The target is the flagellar export chaperone FlgN from Enterocloster.

Target sequence: MRAPAELLPVLVRLADVLKRLNRAEEEKAAAASQGHHQLLDPILTEEQALILELRGLEQRRLSVLKAAGLEQATVSQLLEQEDNEGKERLSPVFEELTQAAGRLRETKESADRILNVRLRQIQHISGLSGGPHYDEYG

Starting antibody Fv, numbered sequentially along each chain: VH: EVQLQQSGAELARPGASVKLSCKASGYTFTDSLMQWVKQRPGQGLEWIGAIFIENGITRYIQNFKGKATLTADKSSSTAYMQLSSLASEDSAVYYCARSAPGEDLFQMRYWGQGTSVTVSS VL: DIVMTQSPASLSMAIGEKVTIRCITSTDVKYSLNWYQQKPGEPPKLLISEGEIRAPGVPSRFSSSGYGTDFVFTIENMLSEDVADYYCLQNLSFPFTFGGGTKLEIK

Modelled complex:
């Protein structure tokens, strides 16, 4: 079954959110390394909003795929069901998502090392998983 | 299934404040972005701002910074908008709106019935 | 802020005619362009989301196309019940912004 029409807009928005998260993580790392603690609150607030947006979009992606019976499909399986036009539309977005997600993992690890934050559990990584607001600066 | 019930009409004097409410009934109040929209009589729709219910983060269009204050009470499933320093241009109908469960968070699918605010001397 | 230029501001059409409304955005909004209908005394109603996805229950005579900055909303075979105000909205980035609206009337 071909990917539903609603999937592409969701993937495009997901890629945009991941890119904005990467930017926020880089700004966080720069602010922390330079000792510019006053910049951290605005950055963390933006990051928290982006994480909520990301969670909502991921729920939307799963809902769209589930409605089409494709919840368990891999990227390869989705692309195999598409004609050349569909592949040309979807493949670049999937590549962009993969690159943005990979960059975010690397960027977040760098920012957390600089902040000297404990990172023992991936599911508890504060920056990506909607971690606590840093209200106690100073 | 999601329903948004807004508070009743407000009559206020210039310089006063009013607090409008939007009570959600439905499955997932805390997973939503509640958005607010203004419409003056005979005019178009004007986006005011939004609140992420889970963590209280707000976003406003510039014209409403300092004018509108968005809050929410998770225990009563109610979002609020306070309008301060009321003037005649604040006379309008105000709507709250949100997405459906499992929908893009930024969508405005469900709308309240609107609250009329009239500012008169 | 993303500026939304919606045209025309008003339109008078006969029953059965094709209605065309445009929305041009000042920056790329990708697919994040939505269309609302509003009848007097009622809240707005979502007709089309994500550029071209019709909301449940919306008749097939309503459609939209476009991506990026140039979007076209169409009503095929206008009916009297289509008399309303129509608005585009971008919801890609805060602050969200509406177009100026189009008042649709019967000729």
């Amino acid at each position: 079954m071909r990917a539903p029409a609603e999937l592409l807009p969701v993937l495009v928005r997901l890629a945009d959110v991941l890119k904005r998260l990467n930017r926020a993580e880089e700004e966080k790392a720069a602010a922390a390394s330079q000792g510019h603690h006053q910049l951290l609150d605005p950055i963390l607030t933006e990051e928290q909003a982006l994480i909520l947006e990301l969670r909502g979009l991921e729920q939307r992606r799963l809902s769209v795929l589930k409605a089409a019976g494709l919840e368990q499909a891999t990227v390869s399986q989705l692309l195999e069901q598409e004609d050349n036009e569909g592949k040309e539309r979807l493949s670049p977005v999937f590549e962009e998502l993969t690159q943005a997600a990979g960059r975010l993992r690397e960027t977040k690890e760098s920012a957390d090392r600089i902040l000297n934050v404990r990172l023992r559990q991936i599911q508890h990584i504060s920056g990506l998983s909607g971690g606590p607001h840093y209200d106690e600066y100073g | 299934e999601v329903q948004l019930q807004q508070s009743g009409a407000e009559l206020a004097r210039p310089g006063a404040s009013v607090k409008l409410s939007c009570k959600a009934s439905g499955y997932t109040f805390t997973d939503s972005l509640m958005q607010w929209v203004k419409q003056r009589p005979g005019q178009g729709l004007e986006w005011i701002g939004a609140i992420f219910i889970e963590n209280g983060i707000t976003r406003y269009i510039q014209n409403f910074k300092g004018k509108a204050t968005l809050t929410a009470d998770k225990s009563s499933s109610t979002a609020y908008m306070q309008l301060s320093s009321l003037a005649s241009e604040d006379s309008a109908v105000y709507y709250c709106a949100r997405s459906a469960p499992g929908e893009d968070l930024f969508q405005m699918r469900y709308w309240g019935q609107g609250t009329s605010v009239t500012v008169s001397s | 802020d993303i500026v939304m230029t919606q045209s025309p501001a008003s339109l008078s059409m006969a029953i059965g005619e094709k209605v065309t409304i445009r929305c041009i955005t000042s920056t790329d909004v990708k697919y994040s362009l939505n269309w609302y209908q509003q009848k007097p005394g009622e809240p707005p109603k979502l007709l089309i989301s994500e550029g071209e996805i019709r909301a449940p229950g919306v008749p097939s005579r309503f459609s939209s196309s476009g991506y990026g900055t140039d979007f076209v909303f169409t009503i095929e075979n206008m009916l009297s019940e289509d008399v309303a105000d129509y608005y585009c909205l971008q919801n890609l980035s805060f602050p969200f912004t509406f177009g100026g609206g189009t008042k649709l009337e019967i000729k």

Every structure and binding outcome here comes from computation, not experiment.

Would heavy R59->F/light Y31->G make predicted binding better or worse? Heavy R59 forms a salt bridge with the target's E46, and light Y31 rests on its L8, P9 and V12. (Residues not marked heavy or light are the target's.) Much worse, so the starting design remains the template, our best so far. No reliable pose emerges, plausibly because a charge pair and a hydrophobic contact vanish together.

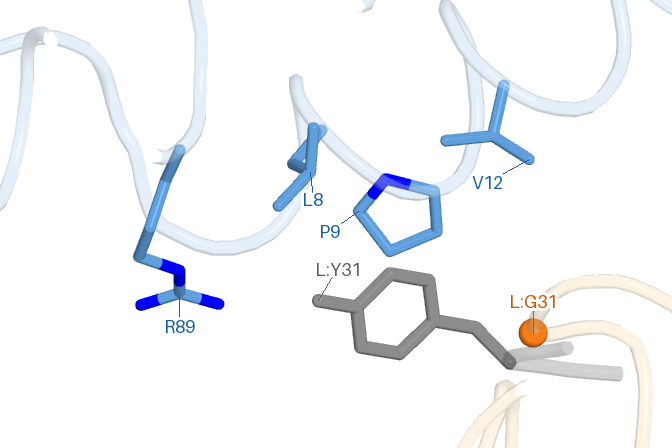
Light Y31->G near L8, P9 and V12, with the old side chain gray, the new orange and target residues blue. These views use one predicted model apiece and draw its polar contacts as dashes; the description keeps to bonds found in a majority of the models.

Should heavy R59->K/light S32->K be avoided? Heavy R59 pairs with E46, and light S32 hydrogen-bonds to R13. Yes, predicted binding drops sharply. The complex cannot be modelled with confidence, but lysine beside R13 may be repelled, and lysine may not match arginine's grip on E46.

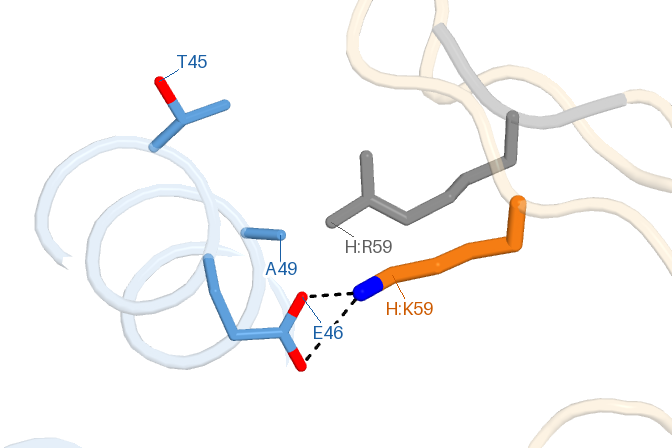
Heavy R59->K near T45, E46 and A49.

Could heavy D104->S/heavy L105->D weaken the modelled interaction? Heavy D104 makes a salt bridge with R13, while heavy L105 grazes L52 and E53. Yes, it likely does. The serine only brushes R60, and the aspartate L52 and G56. Light E50 now pairs with R13 and the heavy G102 backbone bonds to R60, but heavy I57 leaves T45. Either mutation could be responsible.

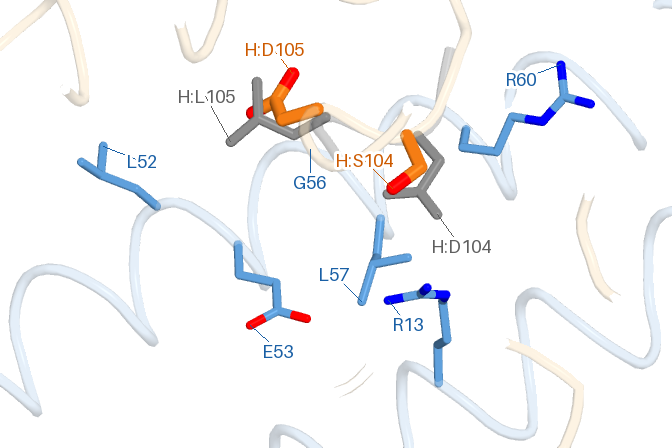
Heavy D104->S/heavy L105->D near R13, L52, E53 and R60.

How does predicted affinity change with heavy D104->S alone, giving up that same bridge to R13? It rises, and this becomes the template. The serine hydrogen-bonds to E53, as does the backbone of heavy L105, whose side chain settles against L52. Light E50 also meets R13. Removing an acid probably lets the loop approach E53, and the previous loss now points to the aspartate at heavy 105.

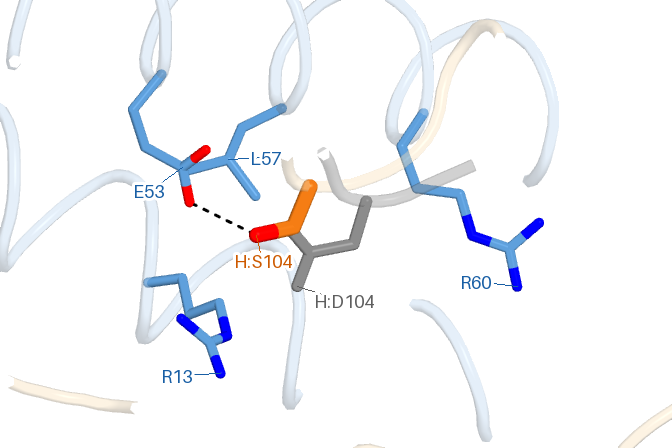
Heavy D104->S near R13, E53, L57 and R60.

Is heavy F52->Y/light S32->T expected to help or hurt binding? Heavy F52 lies against A49 and L52, and light S32 bonds to R13. It hurts the prediction badly. Tyrosine keeps the old contacts, but threonine touches R13 without a hydrogen bond. Backbone bonds from heavy L105 to E53 and light L92 to R20 also disappear. These lost bonds may explain the drop, though neither mutation is isolated.

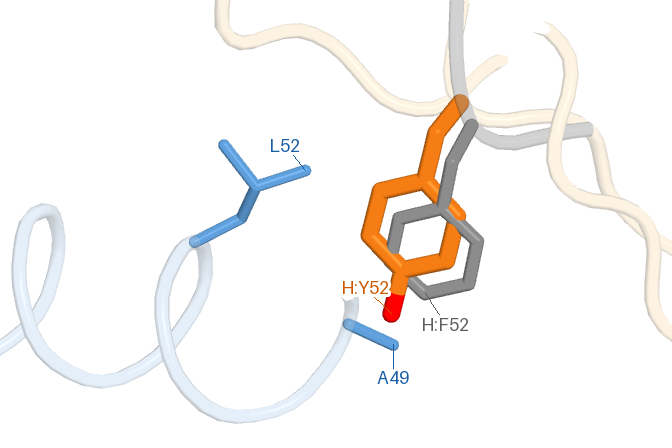
Heavy F52->Y beside A49 and L52.

Is light Y31->W/light N91->W one to avoid? Light Y31 covers L8, P9 and V12, and light N91 bonds to R13 through both side chain and backbone. Yes, predicted binding falls steeply. The tryptophans reach the same partners, but the side-chain bond to R13 goes, along with the bonds from heavy S104 and heavy L105 to E53. Despite new contacts with R13 and R60, two bulky rings may be too much to accommodate.

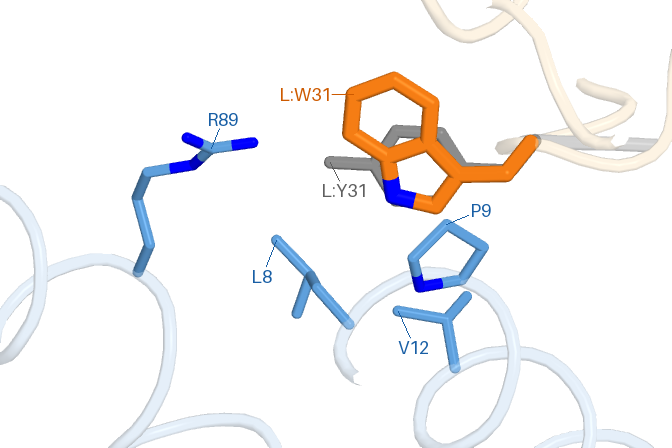
Light Y31->W beside L8, P9 and V12.

Might light Y31->E/light I53->L loosen the modelled complex? Light Y31 sits on L8, P9 and V12, and light I53 on A5 and E6. Yes, it is predicted to bind far more weakly, with no dependable pose. A charge on that nonpolar patch seems likelier to matter than the modest change to leucine.

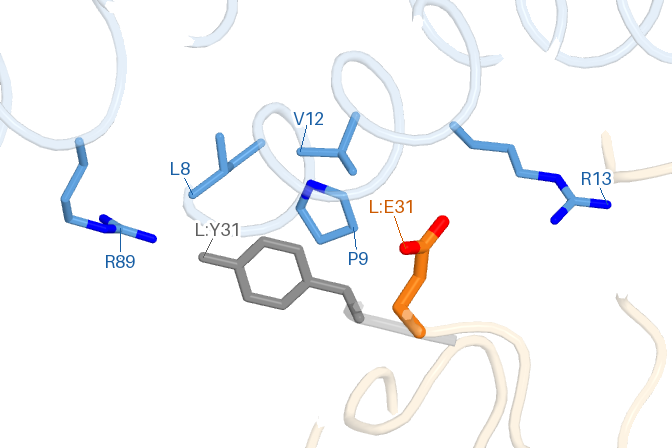
Light Y31->E near L8, P9, V12 and R13.

What happens to predicted affinity with light S32->Y/light L92->V? Light S32 bonds to R13, and the light L92 backbone to R20. It falls a long way. The placement is too uncertain to read contacts from, although a large ring may not fit where serine meets R13.

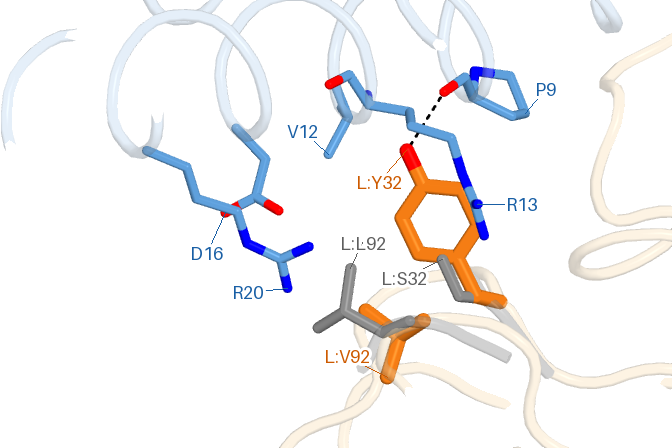
Light S32->Y/light L92->V near R13, D16 and R20.

Would heavy N55->F/light L92->I leave predicted binding better or worse? Heavy N55 skims Q48, A49 and L52, while light L92 has its backbone bond to R20. Worse. That bond survives and phenylalanine reaches L52, but heavy E54 loses L52 and light E50 loses R13. The ring may simply displace a neighbor.

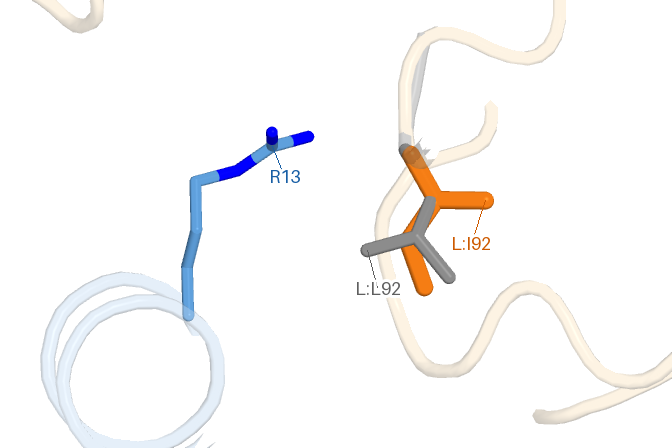
Light L92->I near R13, with the old binder overlaid on the new pose.

Should we steer clear of heavy L105->P? The leucine lies against L52 and E53 and bonds to E53 through its backbone. In this template, yes: predicted binding drops. Proline shifts to G56, and the bonds from heavy S104 to E53 and light L92 to R20 are lost. With no backbone NH to donate, proline probably disrupts this loop's hold on E53.

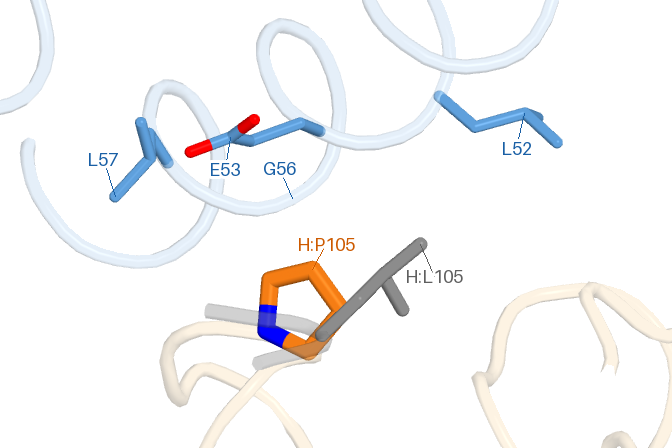
Heavy L105->P near L52, E53, G56 and L57.

Could heavy E103->D/light N91->Y cost predicted affinity? Heavy E103 just reaches G56, and light N91 bonds to R13 by side chain and backbone. Unlikely; the model favors the pair, and both enter the template. Tyrosine retains the backbone bond, while aspartate lightly touches G56 and R60. Heavy S104 and heavy L105 release their bonds to E53, but R60 gains a bridge from light E50 and a backbone bond from heavy G102, and heavy F106 meets R13. This rearrangement may explain the gain, though a similar exchange accompanied the two tryptophans, so contacts tell only part of the story.

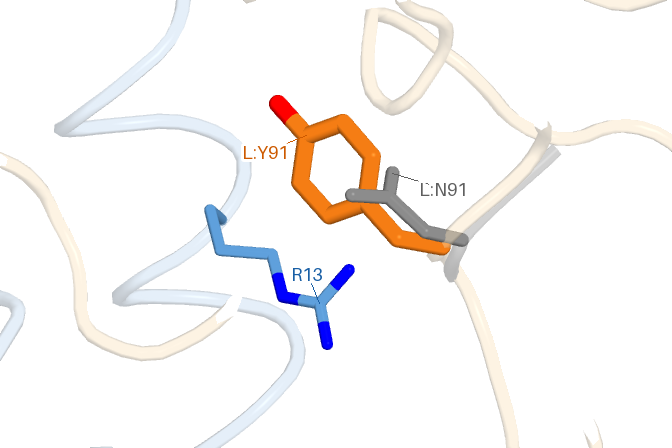
Light N91->Y beside R13.

Where does predicted affinity go with heavy D103->Y/light Y31->F? Heavy D103 brushes G56 and R60, and light Y31 covers L8, P9 and V12. Down. The new tyrosine leans on R60 and phenylalanine keeps the same patch, so contacts offer no clear explanation. Losing an acid near R60, or the hydroxyl at light 31, might matter.

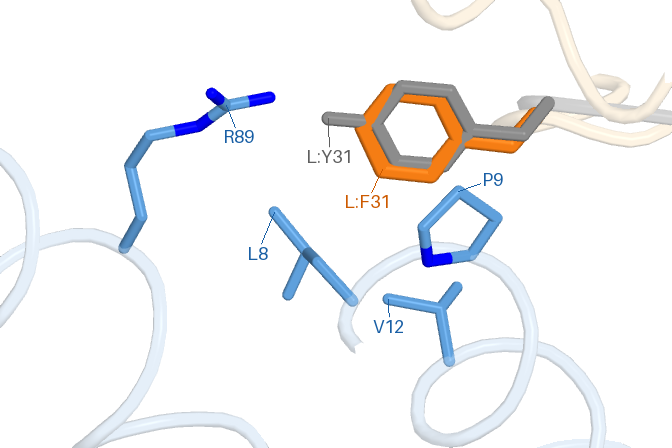
Light Y31->F beside L8, P9 and V12.

Does the model expect better or worse binding from heavy D103->E/light K30->R? Heavy D103 sits at the edge of G56 and R60, and light K30 touches V12. Worse. Glutamate keeps those slight contacts, and arginine gains salt bridges with D16 and E96. But it also approaches the positive K19, and heavy G102 loses its bond to R60, which together may outweigh the new bridges.

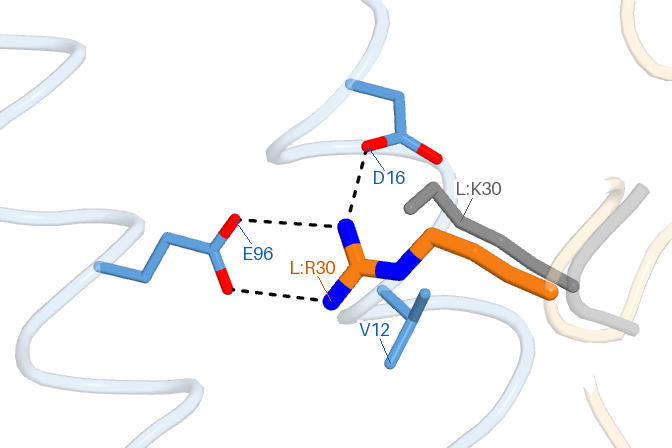
Light K30->R near V12, D16 and E96.

Is there reason to avoid light S93->T, where the serine scarcely reaches R20? Not necessarily; it is predicted to be about neutral, and the template stays. Threonine makes the same glancing contact, so this position probably contributes little.

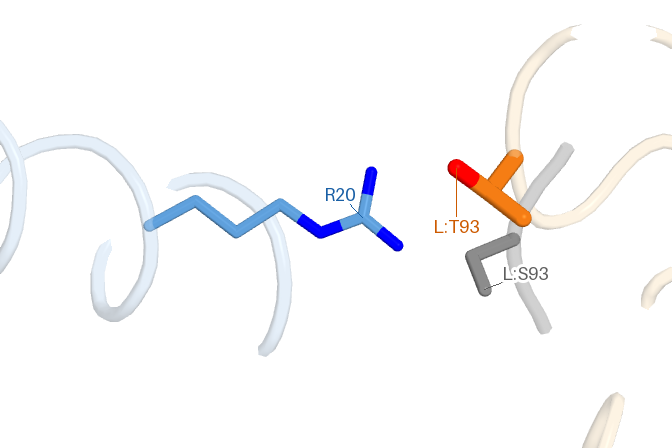
Light S93->T near R20.

Could light Y31->D, replacing the ring on L8, P9 and V12, weaken modelled binding? Yes, severely, and no trustworthy pose remains. This single mutation implicates the position directly: a short, charged side chain is presumably a poor cover for a hydrophobic patch.

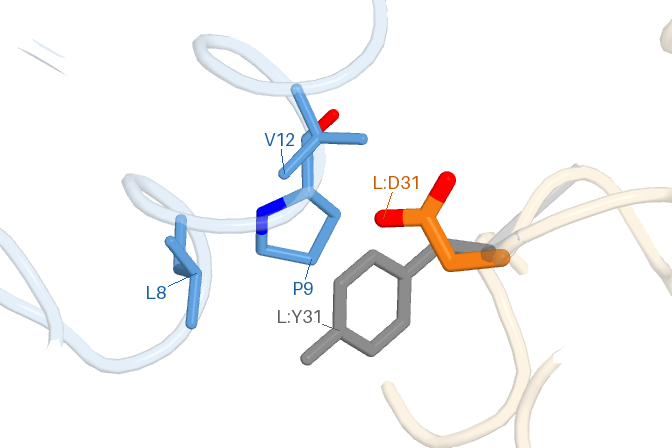
Light Y31->D near L8, P9 and V12, with the variant overlaid on the earlier design's pose.

How does predicted affinity respond to heavy F52->Y/heavy L105->P? Heavy F52 rests on A49 and L52, and heavy L105 now rests on L52. It rises, giving a new template. Tyrosine keeps its contacts and adds a hydrogen bond to E53, while proline fits against G56 and L57. Both mutations appeared in earlier losses, but here the loop has already given up its bonds to E53. Proline may therefore cost less, with tyrosine supplying a bond instead.

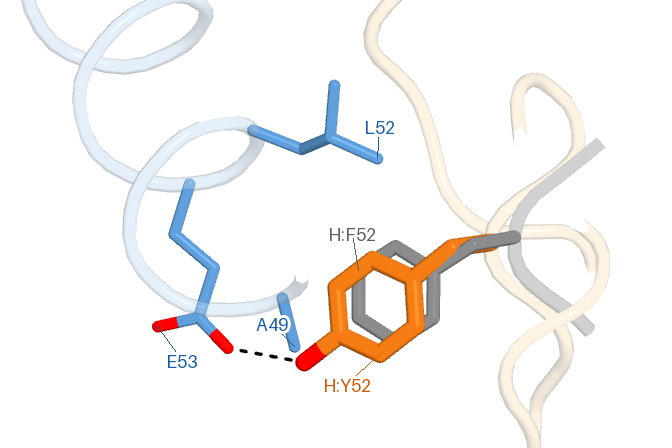
Heavy F52->Y beside A49, L52 and E53.

This is the best design overall, carrying heavy F52->Y/heavy E103->D/heavy D104->S/heavy L105->P/light N91->Y. It is predicted to bind far better than the start, with a confidently modelled interface.

Final sequence: VH: EVQLQQSGAELARPGASVKLSCKASGYTFTDSLMQWVKQRPGQGLEWIGAIYIENGITRYIQNFKGKATLTADKSSSTAYMQLSSLASEDSAVYYCARSAPGDSPFQMRYWGQGTSVTVSS VL: DIVMTQSPASLSMAIGEKVTIRCITSTDVKYSLNWYQQKPGEPPKLLISEGEIRAPGVPSRFSSSGYGTDFVFTIENMLSEDVADYYCLQYLSFPFTFGGGTKLEIK

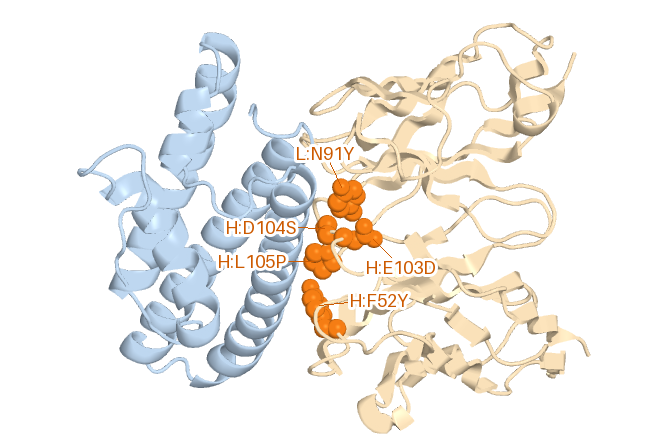
The final complex, with the target pale blue, the binder pale orange and side chains changed from the start as orange spheres.

So what does FlgN want from a binder? On the light chain, the predictions favor tyrosine at 31 over L8, P9 and V12, a small hydrogen-bonding serine at 32 beside R13, and backbone bonds from 91 and 92 to R13 and R20. On the heavy chain, they favor an aromatic at 52 over A49 and L52, serine rather than aspartate at 104, and nonpolar residues at 57, 105 and 106 along the helix from T45 to L57. Tyrosine at heavy 52 and proline at heavy 105 are favored together, in the later template. Complementary charges complete the modelled interface: heavy R59 with E46 and E53, heavy D31 and heavy E54 with R55, and light E50 with R60.

The predictions argue against acids at light 31 and heavy 105. Less certainly, since these came only in pairs, they discourage enlarging light S32 or replacing heavy R59. Nor do they reward salt bridges for their own sake: one design improves by surrendering a bridge, and another declines despite gaining new ones.